# Side-chain requirements of a minibinder against a bacterial N-acetyltransferase

A protein surface that mixes exposed hydrophobic groups with charges and free backbone amides poses a problem of compensation: a binder must cover the nonpolar atoms while replacing the water it strips from the polar ones. The site considered here, on [ribosomal protein bS18]-alanine N-acetyltransferase from Gammaproteobacteria, was of this kind. All structures and binding outcomes described below were computational estimates, and none was measured.

Target sequence: MLTDPDFLPLRPMTEADLAAIMAIEARAFPFPWTARIFADCLKHHYSCWIYEENGVLTGYAAMMFVMDEMHLLNICIDPERQGKGLGSRLLSTLERIARAANATMCFLEVRQSNFSAIRLYLNTGFNEIGVRKGYYPALVGREDAIVMAKTLL

Starting minibinder, 77 residues: MVIRLNKKGEILITQFDDGILTVPISEISKEELRKLVKKLIKKVDKYIERSGDYNEPYQAHKRALKKLLKKLNIKLD

Predicted starting complex, target first:
């Protein structure tokens, strides 16, 4: 079976995945989501996906849809397994899922200090459309979010 | 608790523990849709209240629903 190099094979996230997700999430983010937040995403029927390599959970994402808008809530590739364009391939696959769900726009928030994620989003066609002051928790005070959007064609 | 549009122009609504409710957009009034969106915002607000500082996904959901509500209000008149 041929694989498409621009995309990743994804399966739906379940509650059985949460322990492995939390192990990665805690290493990947300065203020990681809690297991409860992931569980709530499943309970609310958000679009949540797992990428595995050889049976090992390697990446995950959570999206939420309102009408024709996809909102990317979390996206992660295990920092210990990054490379070979996995981040951009995961994002491209989520966009394909969003098109299948009739989304015409994608939106996200990202910490202004997360330069690598911002670069990924810019390189894949997202544009900055605004700033949300004090959106994220931080060690001292709060951190602003950059709001980014992309039109799906 | 999501609202999305399928390829047939139908509004799909998924609620916690409810199945998928599908309604043709032509069969739901703007006022009924406004009421539903307000109800969903109230549900999301409960999760924001319970979550403290780690409520970003609920805030994103609420803003998307409020944006939809504004679109419905702009077309009211």
């Amino acid at each position: 079976m041929l694989t498409d190099p621009d995309f990743l094979p994804l399966r739906p996230m379940t509650e059985a995945d949460l322990a492995a997700i939390m192990a990665i999430e805690a290493r990947a983010f300065p203020f990681p989501w809690t297991a409860r937040i992931f569980a709530d995403c499943l309970k609310h029927h958000y679009s949540c996906w797992i990428y595995e390599e050889n049976g090992v959970l390697t990446g995950y994402a959570a999206m939420m849809f309102v009408m024709d808008e996809m909102h990317l809530l979390n996206i992660c590739i295990d920092p210990e397994r990054q490379g070979k364009g996995l981040g951009s391939r995961l994002l491209s696959t989520l966009e394909r899922i969003a098109r299948a769900a009739n989304a015409t726009m994608c939106f996200l928030e990202v910490r202004q200090s997360n330069f690598s994620a911002i670069r990924l989003y810019l390189n894949t066609g997202f544009n900055e459309i605004g700033v949300r002051k004090g959106y994220y928790p931080a060690l001292v005070g709060r951190e602003d979010a950059i709001v980014m959007a992309k039109t799906l064609l | 608790m999501v609202i999305r549009l399928n390829k047939k122009g139908e509004i799909l609504i998924t609620q916690f523990d409810d199945g998928i409710l599908t309604v043709p957009i032509s069969e739901i009034s703007k006022e009924e849709l406004r009421k539903l969106v307000k109800k969903l915002i109230k549900k999301v607000d409960k999760y924001i209240e319970r979550s403290g500082d780690y409520n970003e996904p609920y805030q994103a959901h609420k803003r998307a629903l409020k944006k939809l509500l504004k679109k419905l209000n702009i077309k009211l008149d």

In the starting model, the binder's first strand lay against target Phe65 and Met67. Its second helix ran from target Trp33 and Asp40, past Tyr46 and Met64, to Glu69. Each variant was made from and compared with the best design at that point, called the parent, and changes were carried forward only where stated.

## Helix 2 and the adjoining sheet

The change Arg63→Gly, in the second helix, was predicted to be tolerated. The arginine had formed a salt bridge with target Glu109 and a hydrogen bond with Tyr135, but it also lay against the positively charged Arg132. Glycine kept none of these contacts, so lost attraction and relieved repulsion may have roughly cancelled.

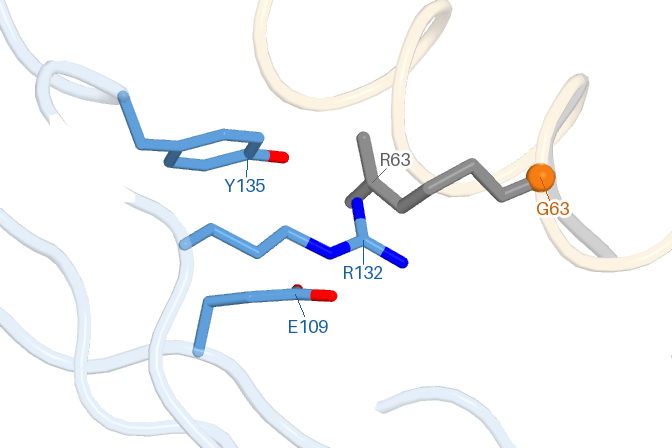
Arg63→Gly beside target Glu109, Arg132 and Tyr135, with the old side chain in gray, the new residue in orange and target residues in blue. Here and below, any dashes link polar atoms that lie close in one sampled model; the text counts only contacts that most of the models share.

With Thr14→Asn, in the second strand, predicted affinity rose sharply. Threonine had made no lasting contact, whereas asparagine hydrogen-bonded to the backbone of target His44. The binder's N-terminus also engaged: Met1 paired backbone to backbone with target His45, and Val2 did so with target Phe65 while touching Met64. The longer reach of the amide probably favored this arrangement, outweighing losses along the helices. This variant became the parent.

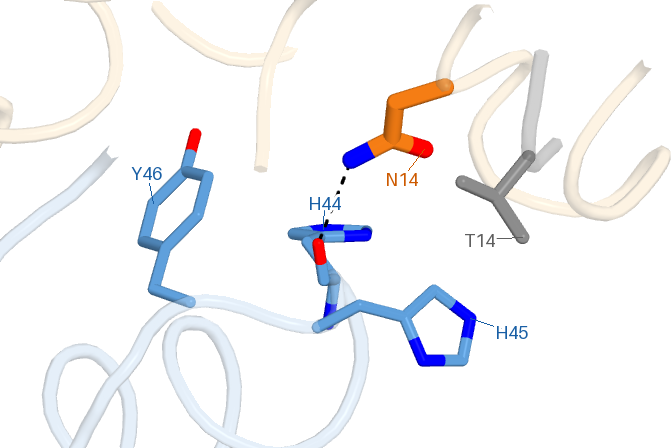
Thr14→Asn near target His44, His45 and Tyr46, with the old binder superimposed on the new pose.

Pro57→Tyr, early in the second helix, was predicted to be severely damaging. Proline had nestled among target Trp33, Ile37, Cys41 and Tyr46. Tyrosine exchanged Trp33 and Cys41 for Asp40 and Leu73, and the neighboring binder Tyr58 lost its packing against target Asp40. The aromatic ring was probably too bulky for this recess.

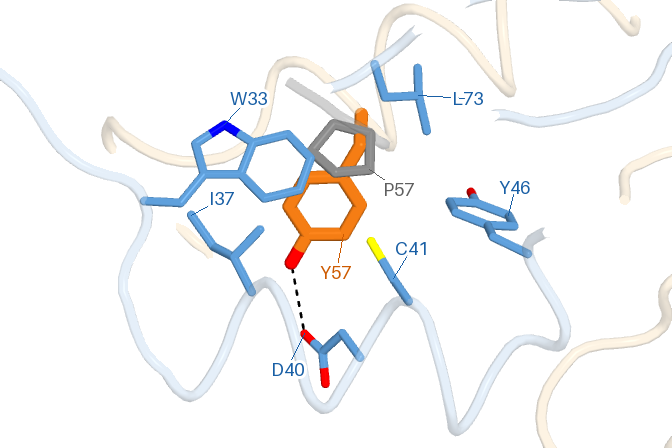
Pro57→Tyr among target Trp33, Ile37, Asp40, Cys41, Tyr46 and Leu73.

At the N-terminus, Met1→Leu left predicted affinity essentially unchanged. Both residues bonded to target His45 through the main chain, an interaction that apparently asked little of the side chain.

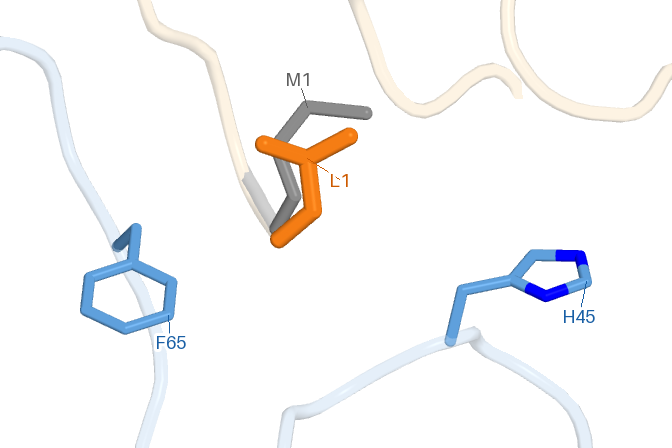
Met1→Leu beside target His45 and Phe65.

Predicted affinity fell steeply with Phe16→Pro, in the second strand. The phenyl ring had rested on target His44, while proline touched Lys43 instead, and the binder's N-terminus lost its backbone pairing with target His45 and Phe65. Removing the cover over His44 may have shifted the whole sheet, and proline is also poorly suited to strands.

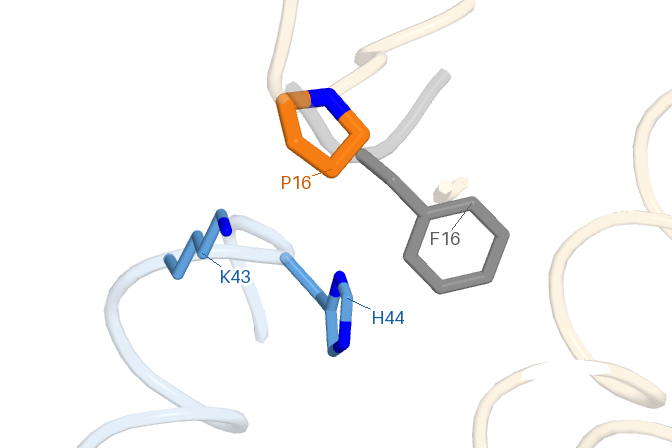
Phe16→Pro near target Lys43 and His44, with the old binder superimposed on the new pose.

Asn14→Arg was predicted to be strongly damaging. Arginine lay against target His45 without bonding to the His44 backbone, and the N-terminal contacts that had arrived with asparagine disappeared. Together with the threonine result, this suggested a need for a polar group of just the right reach.

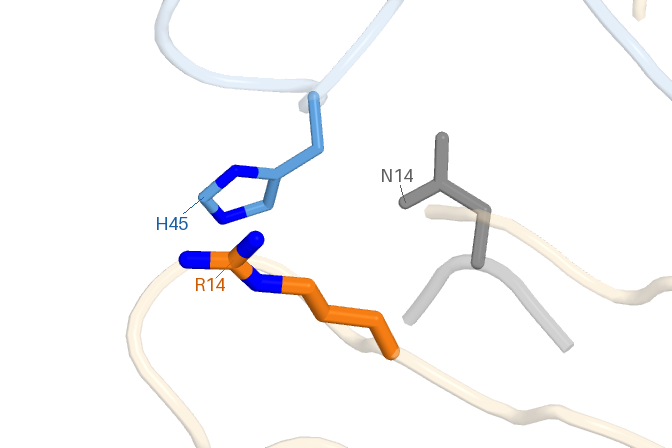
Asn14→Arg beside target His45, with the old binder superimposed on the new pose.

The paired changes Tyr58→Gln and Arg63→Gly lowered predicted affinity. Tyrosine had both lain against and hydrogen-bonded to target Asp40 and His44, which glutamine only grazed, while glycine gave up the salt bridge to target Glu109. Glycine alone had been tolerated, but in an earlier parent, so the loss could not be assigned securely to either change.

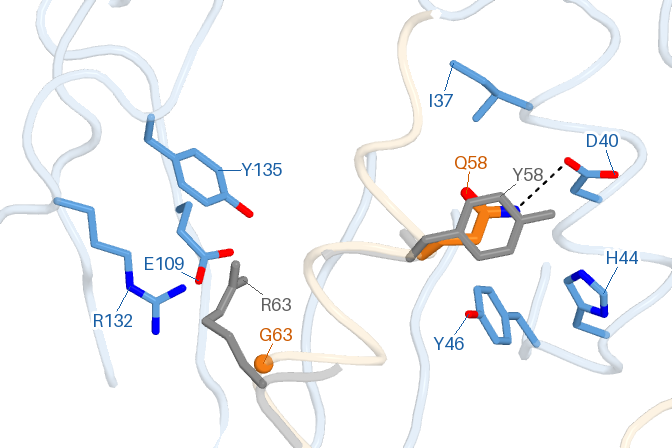
Tyr58→Gln and Arg63→Gly with target Asp40, His44, Glu109, Arg132 and neighboring residues.

The charge reversal Arg63→Glu was predicted to be tolerated. Glutamate lost the salt bridge to target Glu109 but stayed in contact with Arg132. Because the target presented both charges here, it plausibly had little preference for either sign.

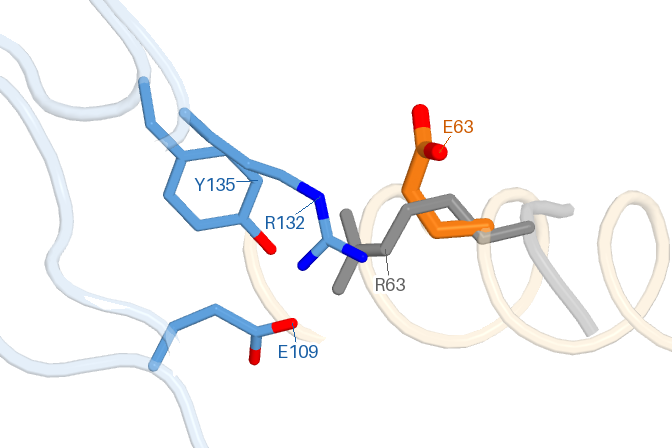
Arg63→Glu beside target Glu109, Arg132 and Tyr135.

Phe16→Ser brought a large fall in predicted affinity. The residue left target His44 for Lys43, and its backbone gained a hydrogen bond to His45, but the binder's N-terminal pairing was again lost. Serine lacks proline's backbone restriction, so the likelier common cause was the absence of a sizable hydrophobic group on target His44.

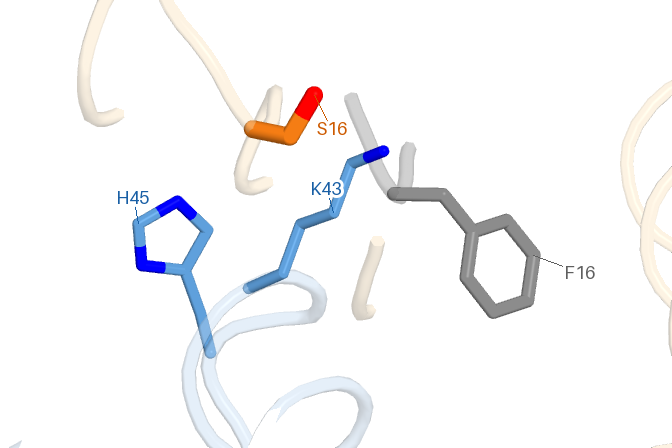
Phe16→Ser near target Lys43 and His45, with the old binder superimposed on the new pose.

## Along the face of helix 2

Predicted affinity held steady with Tyr58→Thr. Threonine retained none of the ring's contacts with target Asp40 and His44, but binder Tyr47 and Asn55 now hydrogen-bonded to that aspartate. These substitute bonds, which had not appeared in the glutamine variant, may have made the tyrosine dispensable.

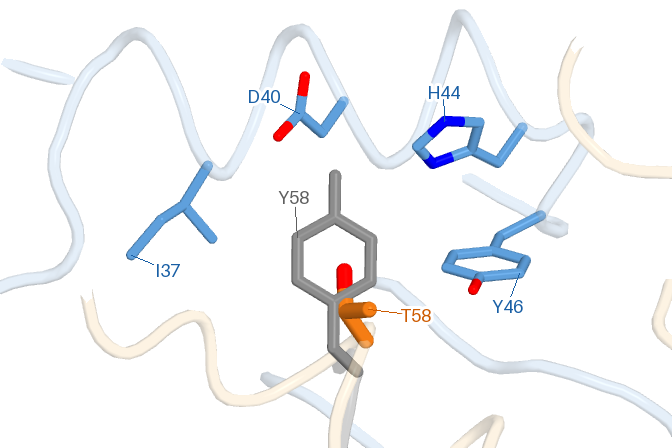
Tyr58→Thr beside target Ile37, Asp40, His44 and Tyr46.

Made together, Gln59→Tyr and His61→Trp were predicted to be damaging. The glutamine had only brushed target Tyr135, and its replacement found no stable partner. The histidine had hydrogen-bonded to target Tyr46, whereas tryptophan leaned on His44 and Tyr46 without that bond. Trading a fitted polar contact for bulk was a possible cause, although neither change was examined alone.

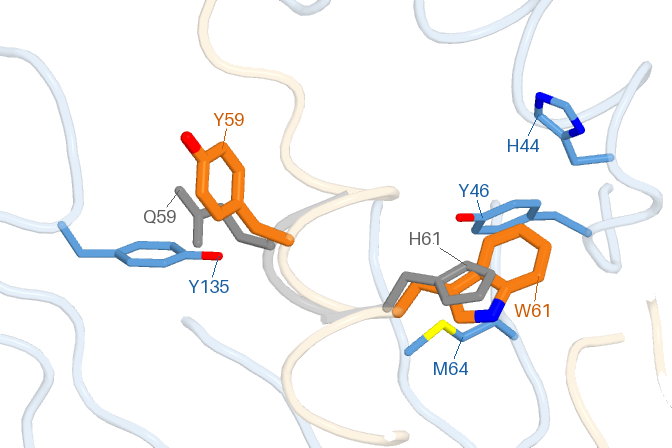
Gln59→Tyr and His61→Trp with target His44, Tyr46, Met64 and Tyr135.

Ala60→Tyr made little difference to predicted affinity. Alanine had touched only target Met64, while tyrosine also reached His71 and Leu73 and hydrogen-bonded to Glu109. There was evidently room for a ring, but the contacts did not explain why filling it brought no benefit.

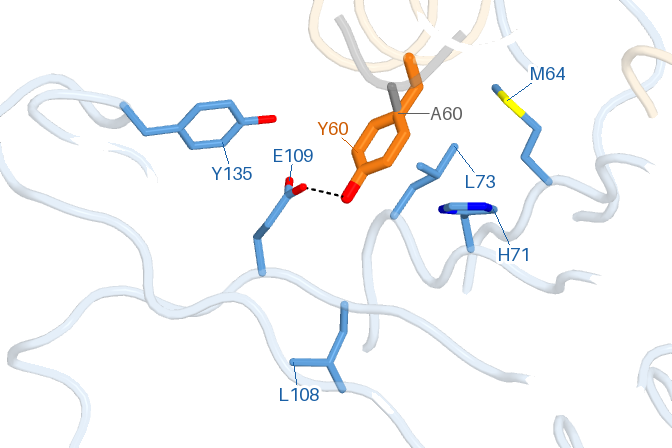
Ala60→Tyr among target Met64, His71, Leu73, Leu108, Glu109 and Tyr135.

The change Pro57→Leu was predicted to be tolerated. Leucine preserved the contacts with target Ile37, Cys41 and Tyr46 and, like tyrosine, traded Trp33 for Asp40. Losing Trp33 was therefore unlikely to explain the tyrosine result by itself. The recess seemed instead to prefer an aliphatic group able to settle against Cys41.

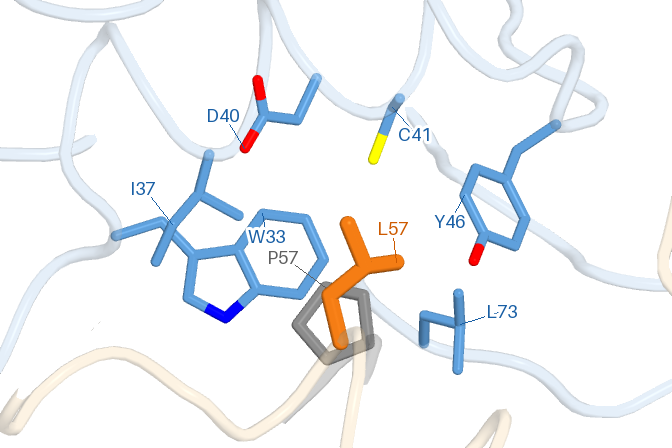
Pro57→Leu among target Trp33, Ile37, Asp40, Cys41, Tyr46 and Leu73.

Farther along the helix, predicted affinity fell with Lys67→Leu. A salt bridge to target Glu69 gave way to nonpolar contact with Val66, and binder Val2 and Ile3 lost packing against the target's Val66 and Met67. The new hydrophobic contact apparently could not make up for the charge pair and the disturbed packing.

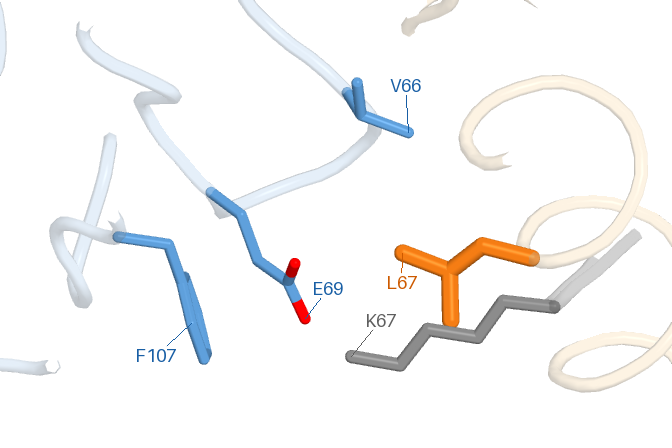
Lys67→Leu beside target Val66, Glu69 and Phe107.

## The strands and the loop before helix 2

In the first strand, Arg4→Met was predicted to be neutral. Both side chains rested against target Phe65, which suggested that the contact relied on arginine's aliphatic stem more than on its charge.

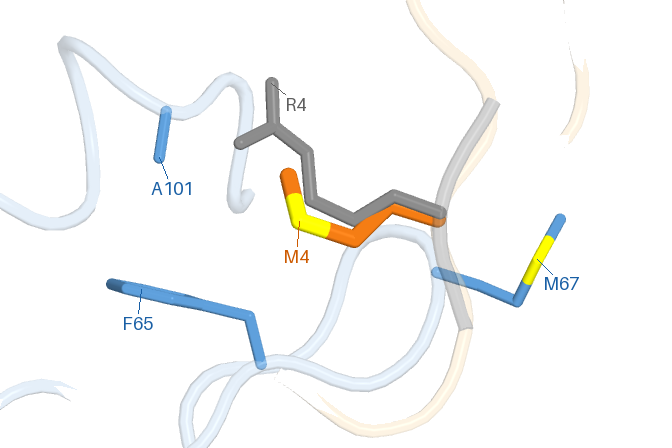
Arg4→Met beside target Phe65, Met67 and Ala101.

The combination of Ile3→Val and Tyr54→Ser was predicted to be highly advantageous. Valine kept isoleucine's backbone bond and side-chain contact with target Met67, which binder Leu5 and Leu68 now also touched. In the loop, tyrosine had lain on target Thr34, whereas serine met Ile37, and binder Asp53 reached target Pro137. Smaller side chains may have allowed closer seating, though their separate contributions were unresolved. Both changes passed into the new parent.

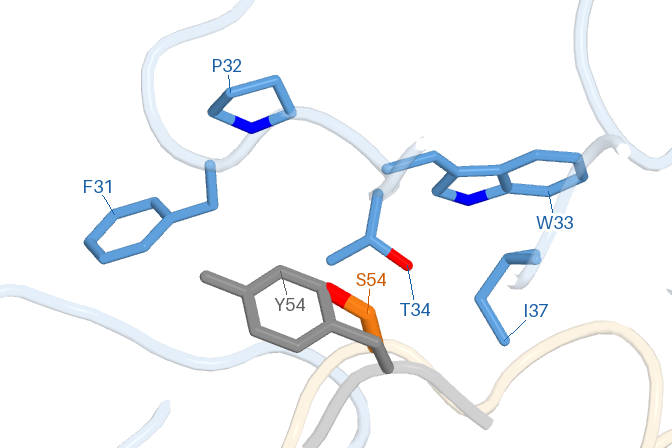
Tyr54→Ser beside target Phe31, Pro32, Trp33, Thr34 and Ile37.

Val2→Phe, just ahead of the first strand, reduced predicted affinity greatly. The ring kept contact with target Met64 and added Tyr46, but the backbone bond to Phe65 was lost, and binder Val3 and Leu5 no longer pressed against target Met67. The larger side chain probably levered this segment away from the target's strand.

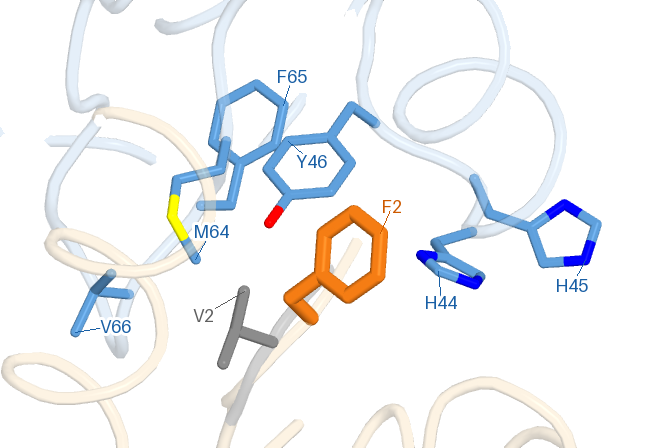
Val2→Phe among target His44, His45, Tyr46, Met64, Phe65 and Val66.

With Phe16→Leu, predicted affinity rose. Leucine covered target His44 as phenylalanine had, and the N-terminal pairing with target Phe65 survived. Binder Val2 additionally reached target Tyr46, while binder Ser54 touched target Trp33 and hydrogen-bonded to the Thr34 backbone. Unlike proline or serine, leucine seemed long enough to hold the histidine, and its smaller size than phenylalanine may have eased the fit. The change was retained.

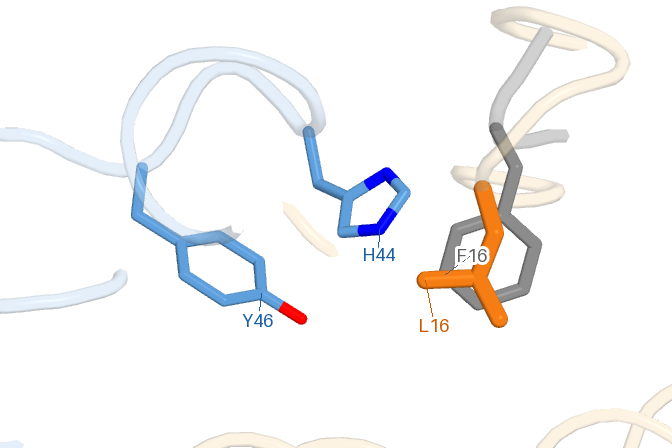
Phe16→Leu beside target His44 and Tyr46.

## The interface as a whole

The best design carried Ile3→Val, Thr14→Asn, Phe16→Leu and Tyr54→Ser. Its interface was modelled with confidence, and its predicted affinity lay far above that of the starting design.

Its sequence was: MVVRLNKKGEILINQLDDGILTVPISEISKEELRKLVKKLIKKVDKYIERSGDSNEPYQAHKRALKKLLKKLNIKLD

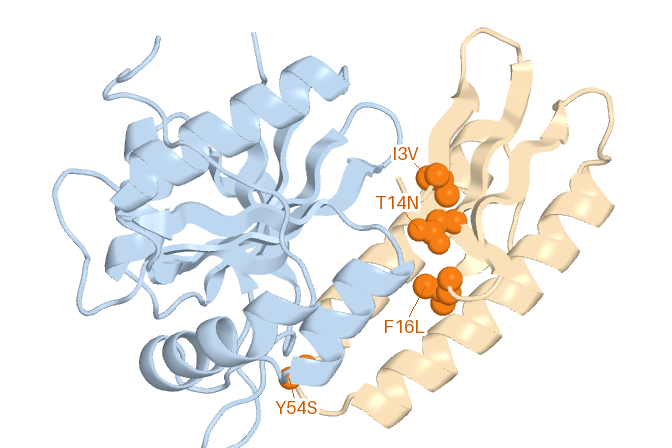
The whole complex, with the target in pale blue, the binder in pale orange and side chains that differ from the start as orange spheres.

Overall, the predictions favored a binder whose sheet was secured around target His44 and along the Met64–Met67 strand. This called for asparagine at binder position 14 to bond to the target backbone, and a substantial hydrophobic residue at 16, preferably leucine. Compact valines at 2 and 3 suited main-chain pairing, with binder Leu5 and Leu68 closing around target Met67. Serine in the loop at 54 was favored in company with valine at 3.

On the binder's helix, the models preferred proline or leucine at 57 and lysine at 67 opposite target Glu69. Less certainly, they supported histidine at 61 as a partner for target Tyr46. Binder positions 1, 4, 58, 60 and 63 accepted the single changes tried, without predicted gain. The choices to avoid were aromatic bulk at 2 or 57, threonine or arginine at 14, proline or serine at 16 and leucine at 67, along with the pairs Gln58 with Gly63 and Tyr59 with Trp61. Across the series, the predictions favored side chains that preserved backbone pairing with the target over those that merely added bulk.